# Mutating a nanobody against a Methanolobus DUF4258 protein

The starting design is a nanobody that sits across helical and strand surfaces of its target, a DUF4258 domain-containing protein from Methanolobus, possibly just one domain of it. All structures and binding effects here are predicted by a model, and none is an experimental finding.

Target sequence: MGKSDLKHIQDMIIQDKFIVSDHARTRMFQRNVTTDELIKAVNNSSIIEEYPDDRPCPSVLLLGFVNNEAFHVVVADCTDHARIITVYYPAKDKWIENKIRVDDK

Starting nanobody: QVQLVESGGGLVQAGGSLRLSCAASRSIFSNALMGWYRQAPGKQRELVADIDRPGATDYADSVKGRFTIARDNAKNTAYLQMNSLKPEDTAVYYCNAVNLFNERDQLWGQGTQVTVSS

Predicted structure:
């Protein structure tokens, strides 16, 4: 059972119980997003997709905001820590209202 | 034994196109950052493009607008479409898969020669 709890993820992030993957760190650098901005984005986010079958830990796609811009964060919930898998600004041609994935044609 | 299966390299005239493919097992592909690197003689291996599972991409400045990376999650395959090829693109191209849950866990393809004649 891989369902994730947003509050639990947020608590782990606030308590500094998380790891930022090297990939996510690179994406943040390329997009001028700081760790503090990432933490704020997660703290004011909602789950818009769930990936309960991800291994070793289930993950979720969060919609949050960086400087009032919609920002997506993929976070794995590994129970005793969170792992930031990747981050990006959602493309308008791939997302309706930044939260509903447009079907591929 | 699990590995990456590359195809699509070759010889092409400047201005032409090639499409590289990299197939992996489902267990590797589902959690992977898929990427293409290239290495010309006497140079360091450099990132060409990568694509994560949500489909977010990054490109080297030298290939932006000419190359497109894509992933087909149903076929567990990544593609690099290379258009408007230049002699400077001549290199061995390597597929790379990095496990985003444990980034020390990564695989490299054998490499595919791309040669662009002027």
């Amino acid at each position: 059972m891989g369902k994730s709890d947003l509050k639990h993820i947020q608590d782990m992030i606030i308590q500094d119980k998380f790891i930022v993957s090297d990939h996510a760190r690179t994406r943040m650098f390329q997009r001028n997003v700081t760790t503090d901005e990432l933490i704020k984005a997660v703290n004011n986010s909602s789950i818009i997709e769930e990936y309960p079958d991800d291994r070793p830990c289930p993950s979720v796609l969060l919609l949050g905001f960086v400087n009032n811009e919609a920002f997506h964060v993929v976070v794995a919930d590994c129970t005793d820590h969170a792992r930031i898998i990747t981050v990006y600004y959602p493309a308008k041609d791939k997302w309706i209202e930044n939260k509903i994935r447009v079907d591929d044609k | 034994q699990v590995q990456l299966v590359e195809s699509g390299g070759g010889l092409v005239q400047a201005g032409g196109s090639l499409r590289l493919s990299c197939a992996a097992s489902r267990s590797i592909f589902s959690n992977a950052l898929m990427g293409w690197y290239r290495q010309a003689p006497g140079k360091q291996r450099e990132l060409v493009a990568d694509i994560d599972r949500p489909g977010a991409t990054d490109y080297a400045d030298s290939v932006k607008g000419r190359f497109t990376i894509a992933r087909d999650n149903a076929k567990n395959t990544a593609y690099l479409q290379m258009n408007s090829l230049k002699p400077e693109d001549t290199a061995v191209y390597y597929c790379n898969a990095v496990n985003l849950f444990n980034e020390r866990d990564q695989l490299w393809g054998q490499g595919t020669q791309v040669t662009v004649s002027s």

Residues are numbered sequentially along each chain, not by an antibody scheme. In the nanobody's CDR1, Asn31 hydrogen bonds to the backbone of target Arg55, and Leu33 rests against target His23. In CDR2, Asp50 and Asp52 form salt bridges with target Arg27, while Pro54 lies on the target's Thr86 and Tyr88. CDR3 brings Leu100 and Phe101 against target Ile85, and Glu103 pairs with target Arg83.

Every mutation is in the nanobody. Each mutant is built on and compared with the parent, the leading design at that point.

## Phenylalanine 101 to leucine, glutamate 103 to aspartate

Phe101 lies against the target's Asp54, Pro56, Ala76 and Ile85. Besides pairing with target Arg83, Glu103 hydrogen bonds to the backbone of target Asp22 and His23, close to Asp22's like charge.

The mutant is predicted to destabilize the complex severely, and it cannot be placed reliably. Both changes are conservative, but leucine may cover too little surface, or aspartate may fall short of its partners.

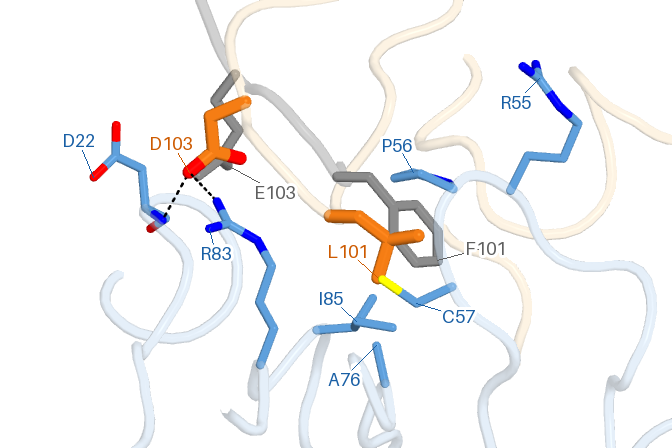
Phenylalanine 101 to leucine and glutamate 103 to aspartate, with old side chains gray, new ones orange, and target residues including Asp22, Pro56 and Arg83 blue. In every panel, a dashed line is a polar contact in that particular model; the text counts only contacts that most of the models share.

## Aspartate 58 to alanine, glutamate 103 to lysine

Asp58 hydrogen bonds to target Gln30, and Glu103 bridges target Arg83 and the backbone of the nearby helix.

Predicted binding is far weaker, with no dependable pose. Lysine could complement target Asp22, but it would also face Arg83 with a like charge, and alanine cannot keep the bond to Gln30.

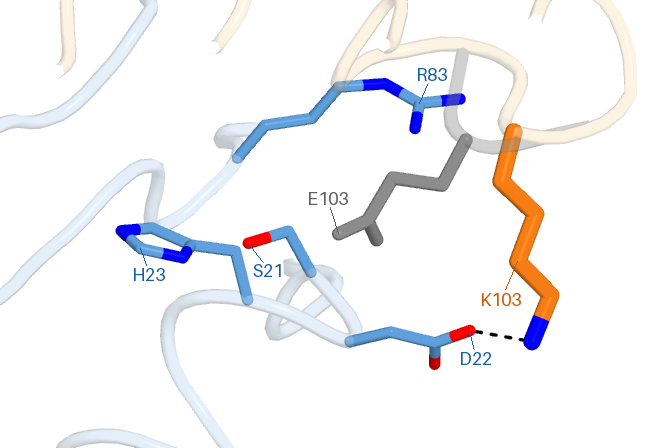
Glutamate 103 to lysine, with target Ser21, Asp22, His23 and Arg83.

## Arginine 53 to glycine, alanine 56 to serine

Arg53 forms a salt bridge with target Asp54 and a hydrogen bond to target Ser59. Ala56 touches target Tyr88 and bonds to target Arg27 through its backbone.

This mutant comes out ahead in the prediction and becomes the parent. Gly53 makes no lasting contact, while Ser56 keeps alanine's interactions and adds hydrogen bonds to target Arg27 and Arg31. A small hydroxyl plausibly suits these arginines, though neither mutation is tested alone.

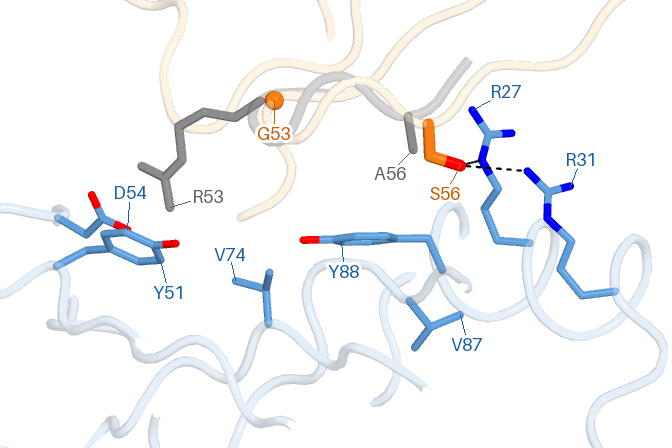
Alanine 56 to serine and arginine 53 to glycine, with target Arg27, Arg31, Asp54 and Tyr88.

## Glycine 53 to arginine, glutamate 103 to proline

Gly53 has no regular partner, whereas Glu103 meets the target's Ser21, Asp22, His23 and Arg83.

The pair is expected to hurt badly, and the model settles on no pose. Arginine 53 is compatible with the starting pose, so suspicion falls on proline, which removes the carboxylate and constrains CDR3.

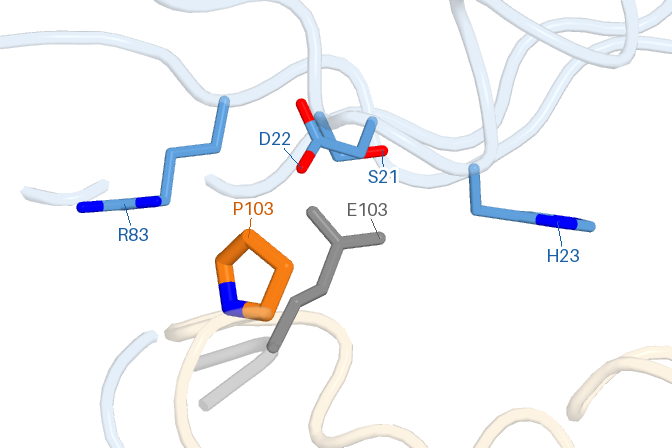
Glutamate 103 to proline, with target Ser21, Asp22, His23 and Arg83.

## Isoleucine 51 to aspartate, threonine 57 to isoleucine

Ile51 only grazes target Arg27, and the backbone of Thr57 hydrogen bonds to target Arg31.

Predicted binding is weaker. Asp51 gains no salt bridge, and Ile57 merely brushes the arginines. Also lost are the bond from Ser56 to target Arg31 and the contacts of Pro54 with target Tyr88 and Phe101 with target Cys57. The mutations may disturb the shape of CDR2.

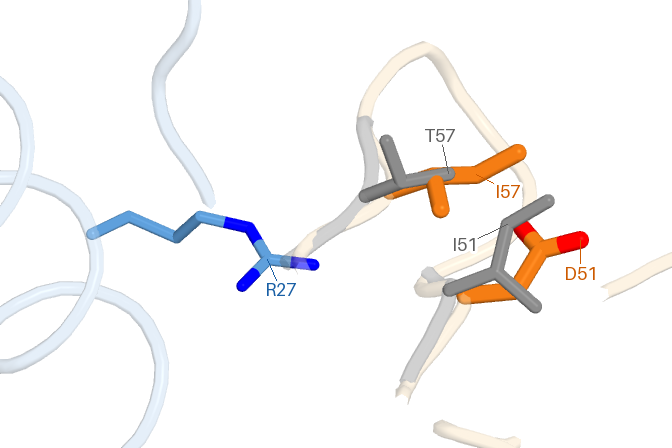
Threonine 57 to isoleucine and isoleucine 51 to aspartate, with target Arg27.

## Proline 54 to isoleucine, phenylalanine 101 to glutamate

Pro54 rests on target Thr86 and Tyr88. In this parent, Phe101 spans the target loop from Asp54 to Cys57, along with Ala76 and Ile85.

The mutant falls far behind in the prediction and has no trustworthy placement. Glutamate would put a charge against nonpolar surface and near target Asp54, a likely penalty. Isoleucine's share is unknown.

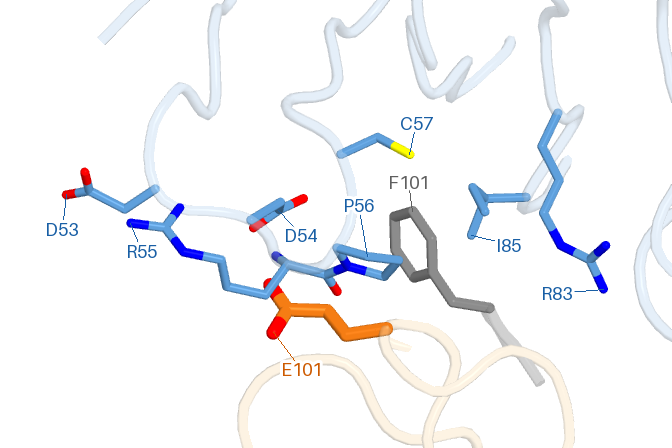
Phenylalanine 101 to glutamate, overlaid on the earlier design's pose, with target Asp54, Pro56 and Ile85.

## Serine 56 to glutamine, glutamate 103 to serine

Ser56 bonds to target Arg27 and Arg31 and touches target Tyr88. Glu103 ties CDR3 to target Arg83 and the helix backbone.

These changes are predicted to destabilize the complex greatly. The pose shifts, leaving Gln56 with only target Tyr88 and Ser103 with only target Asp22. The backbone bond to target Arg83 passes from Leu100 to Phe101. Losing polar anchors in both loops probably lets the nanobody slide.

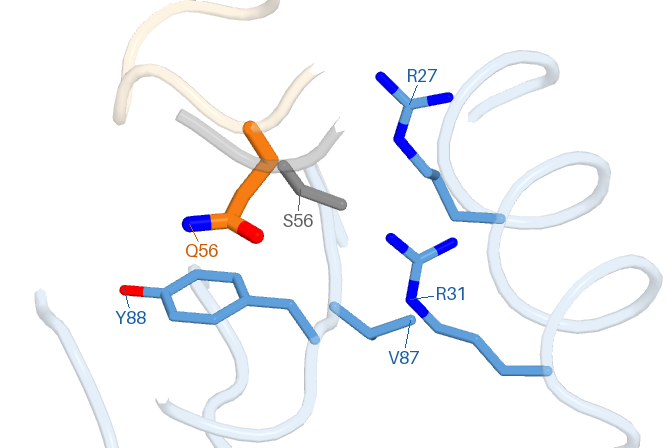
Serine 56 to glutamine, with target Arg27, Arg31 and Tyr88.

## Phenylalanine 101 to methionine, glutamate 103 to histidine

Phe101 covers the patch around target Pro56 and Ile85, and Glu103 offsets the charge of target Arg83.

Much weaker binding is predicted, and the placement is uncertain. Methionine is hydrophobic but lacks a flat ring, while histidine lacks the negative charge. Either loss could matter.

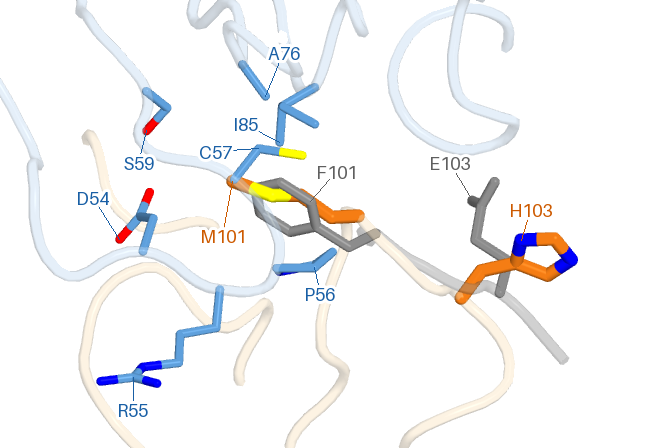
Phenylalanine 101 to methionine and glutamate 103 to histidine, with target Asp54, Pro56, Ala76 and Ile85.

## Serine 56 to glutamate, glutamate 103 to lysine

Ser56 sits among the target's Arg27, Arg31 and Tyr88, while Glu103 pairs with target Arg83.

The prediction puts this mutant far behind, without a credible pose. An acid near arginines looks attractive, but it may not fit serine's space, and any benefit could be swamped by the charge reversal at 103.

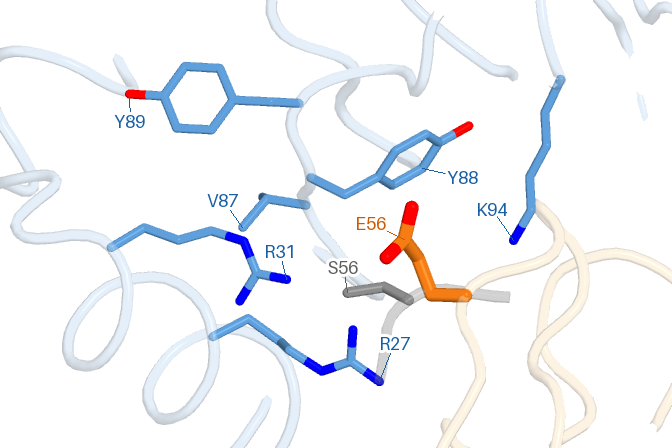
Serine 56 to glutamate, with target Arg27, Arg31, Tyr88 and Lys94.

## Asparagine 31 to threonine, threonine 57 to serine

In this parent, Asn31 makes only glancing contact with target Asp54. Thr57 bonds through its backbone to target Arg31.

The changes are expected to hurt. Thr31 settles against target Asp54, but Ser57 and its neighbor Ser56 both lose their bonds to target Arg31. Isoleucine at 57 comes with the same losses, suggesting that threonine's branch and hydroxyl together help position this stretch.

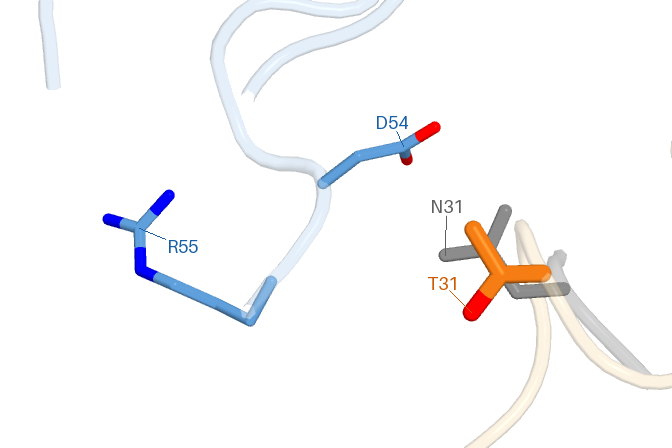
Asparagine 31 to threonine, with target Asp54 and Arg55.

## Leucine 100 to isoleucine, phenylalanine 101 to proline

Leu100 contacts target His23 and Ile85, and its backbone bonds to target Arg83. Next door, Phe101 covers target Pro56 and Ala76.

Predicted binding drops sharply, and no clear pose emerges. Proline removes the aromatic ring and, together with beta-branched isoleucine, may bend CDR3 out of shape.

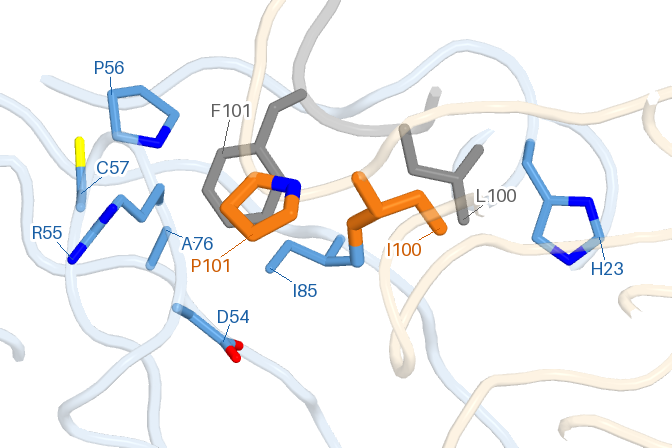
Phenylalanine 101 to proline and leucine 100 to isoleucine, with target His23, Pro56 and Ile85.

## Proline 54 to leucine, phenylalanine 101 to tyrosine

Pro54 touches target Thr86 and Tyr88, and Phe101 lies between the target's Asp54 loop and Ile85.

This mutant comes out far behind in the prediction. Yet Leu54 extends to target Leu61 and Val74, and Tyr101 hydrogen bonds to target Asp54 and Ser59 while leaving Arg55 and Cys57. These contacts do not explain the result, although burying a hydroxyl may carry a cost.

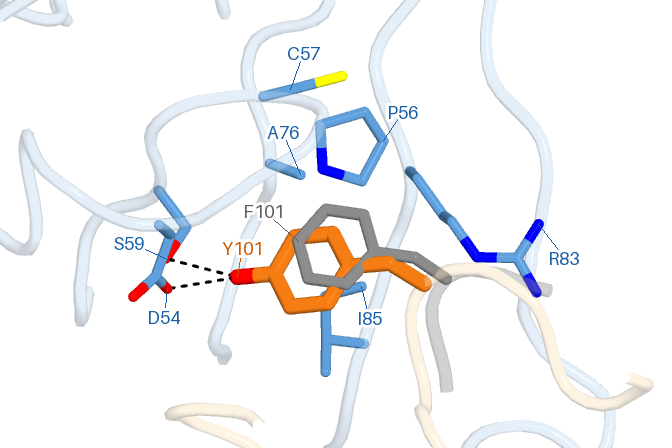
Phenylalanine 101 to tyrosine, with target Asp54, Pro56, Ser59 and Ile85.

## Leucine 33 to threonine, phenylalanine 101 to tyrosine

Leu33 leans on target His23, and Phe101 on the patch around target Pro56.

A large destabilization is predicted, with the pose unresolved. The shorter threonine may leave His23 uncovered, and tyrosine again adds polarity to a mostly nonpolar contact.

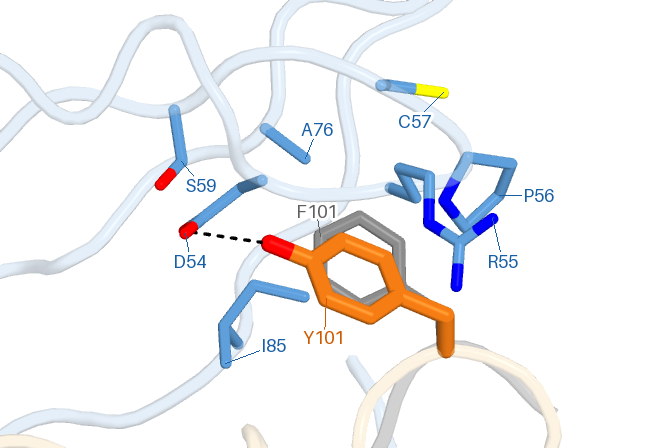
Phenylalanine 101 to tyrosine, with the target's Asp54 to Cys57 loop, Ala76 and Ile85.

## Aspartate 52 to leucine, asparagine 102 to phenylalanine

Asp52 sits against target His23 and Thr86 and hydrogen bonds to both. Asn102 just skims target Arg83.

The mutations are expected to hurt greatly, and the model finds no convincing arrangement. Leucine cannot replace aspartate's hydrogen bonds, the likelier problem, though the added bulk at 102 may contribute.

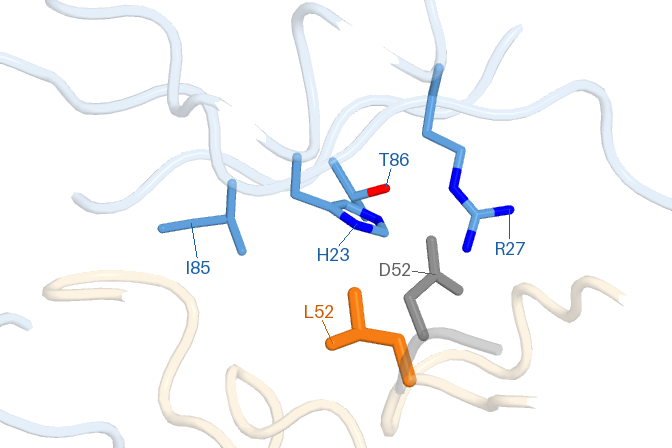
Aspartate 52 to leucine, with target His23, Arg27, Ile85 and Thr86.

## Phenylalanine 101 to arginine, glutamate 103 to leucine

Phe101 supplies nonpolar contact with target Ala76 and Ile85, and Glu103 polar contact with target Arg83 and the helix backbone.

Predicted binding is much weaker, and the pose is indeterminate. Placing a charge at the nonpolar site and a hydrocarbon at the polar one probably mismatches both.

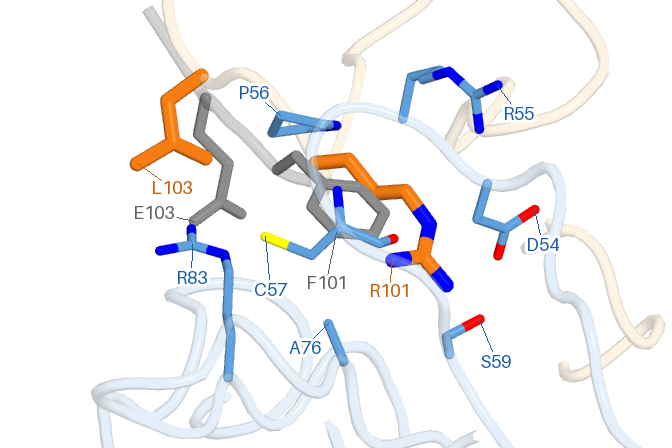
Phenylalanine 101 to arginine and glutamate 103 to leucine, overlaid on the earlier design's pose, with target Asp54, Pro56 and Arg83.

## Aspartate 52 to phenylalanine, phenylalanine 101 to tyrosine

Asp52 bonds to target His23 and Thr86, while Phe101 rests on target Pro56 and its surroundings.

The pair is predicted to destabilize the complex heavily and yields no reliable pose. A ring at 52 would remove hydrogen bonds and may crowd the site. Tyrosine 101 has now accompanied large predicted losses with different partners, which implicates it without isolating it.

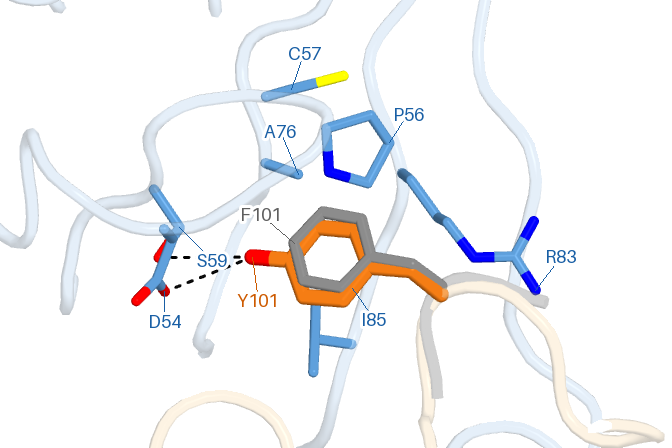
Phenylalanine 101 to tyrosine, with target Asp54, Ser59, Ala76 and Arg83.

## Glycine 53 to arginine, proline 54 to tryptophan

Gly53 has no persistent target contact, and Pro54 meets target Thr86 and Tyr88.

Predicted binding is stronger, and both mutations are kept. Arg53 restores the salt bridge with target Asp54. Trp54 retains proline's partners, spreads onto the target's Tyr51, Val74 and Ile85, and hydrogen bonds to Tyr51. Phe101 trades target Cys57 for Ser59. The broad indole likely fills strand surface that proline leaves open, though the gain belongs to the pair.

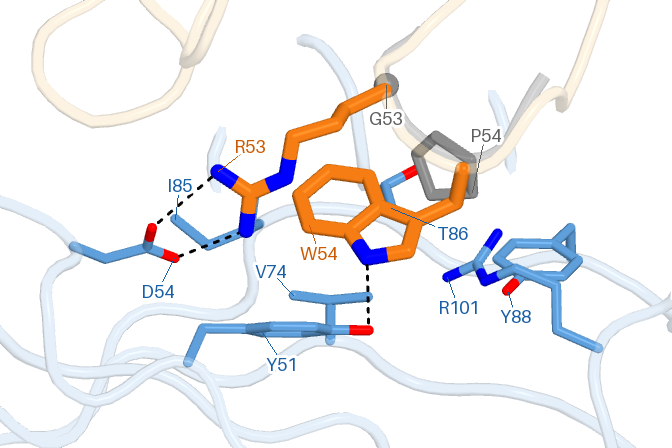
Proline 54 to tryptophan and glycine 53 to arginine, with target Tyr51, Asp54, Val74 and Tyr88.

## The resulting design

This last mutant is the best overall and comes out ahead of the start in the prediction, with moderate confidence in its interface. With Arg53 restored, its net changes are proline 54 to tryptophan and alanine 56 to serine.

Final nanobody: QVQLVESGGGLVQAGGSLRLSCAASRSIFSNALMGWYRQAPGKQRELVADIDRWGSTDYADSVKGRFTIARDNAKNTAYLQMNSLKPEDTAVYYCNAVNLFNERDQLWGQGTQVTVSS

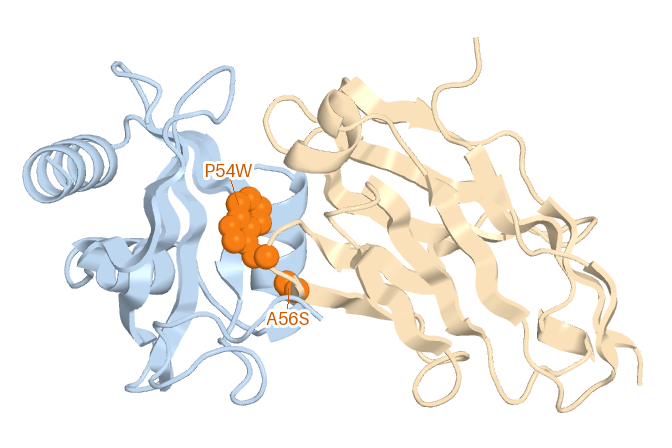
The final complex, with the target pale blue, the nanobody pale orange, and side chains that differ from the start as orange spheres.

## What the target wants

The predictions favor aromatic cover over the target's strands and adjoining loop: nanobody Trp54 on Tyr51, Val74 and Tyr88, and nanobody Phe101 on Pro56, Ala76 and Ile85. Beside them, the nanobody's Leu33 and Leu100 flank target His23.

Around this core, they favor precisely placed polar groups. The nanobody's Glu103 serves target Arg83 and the helix backbone, its Asp52 serves target His23 and Thr86, and its Asp50 and Asp58 meet target Arg27 and Gln30. A small hydroxyl at 56 suits target Arg27, with threonine retained at 57. Arginine at 53 can pair with target Asp54, although the pose also holds without it.

The changes to avoid are replacements of Phe101 or Glu103, even conservative ones, and hydrophobic residues at 52. Every mutant carrying one falls far behind in the prediction, though mutations always come in pairs, so individual blame remains an inference.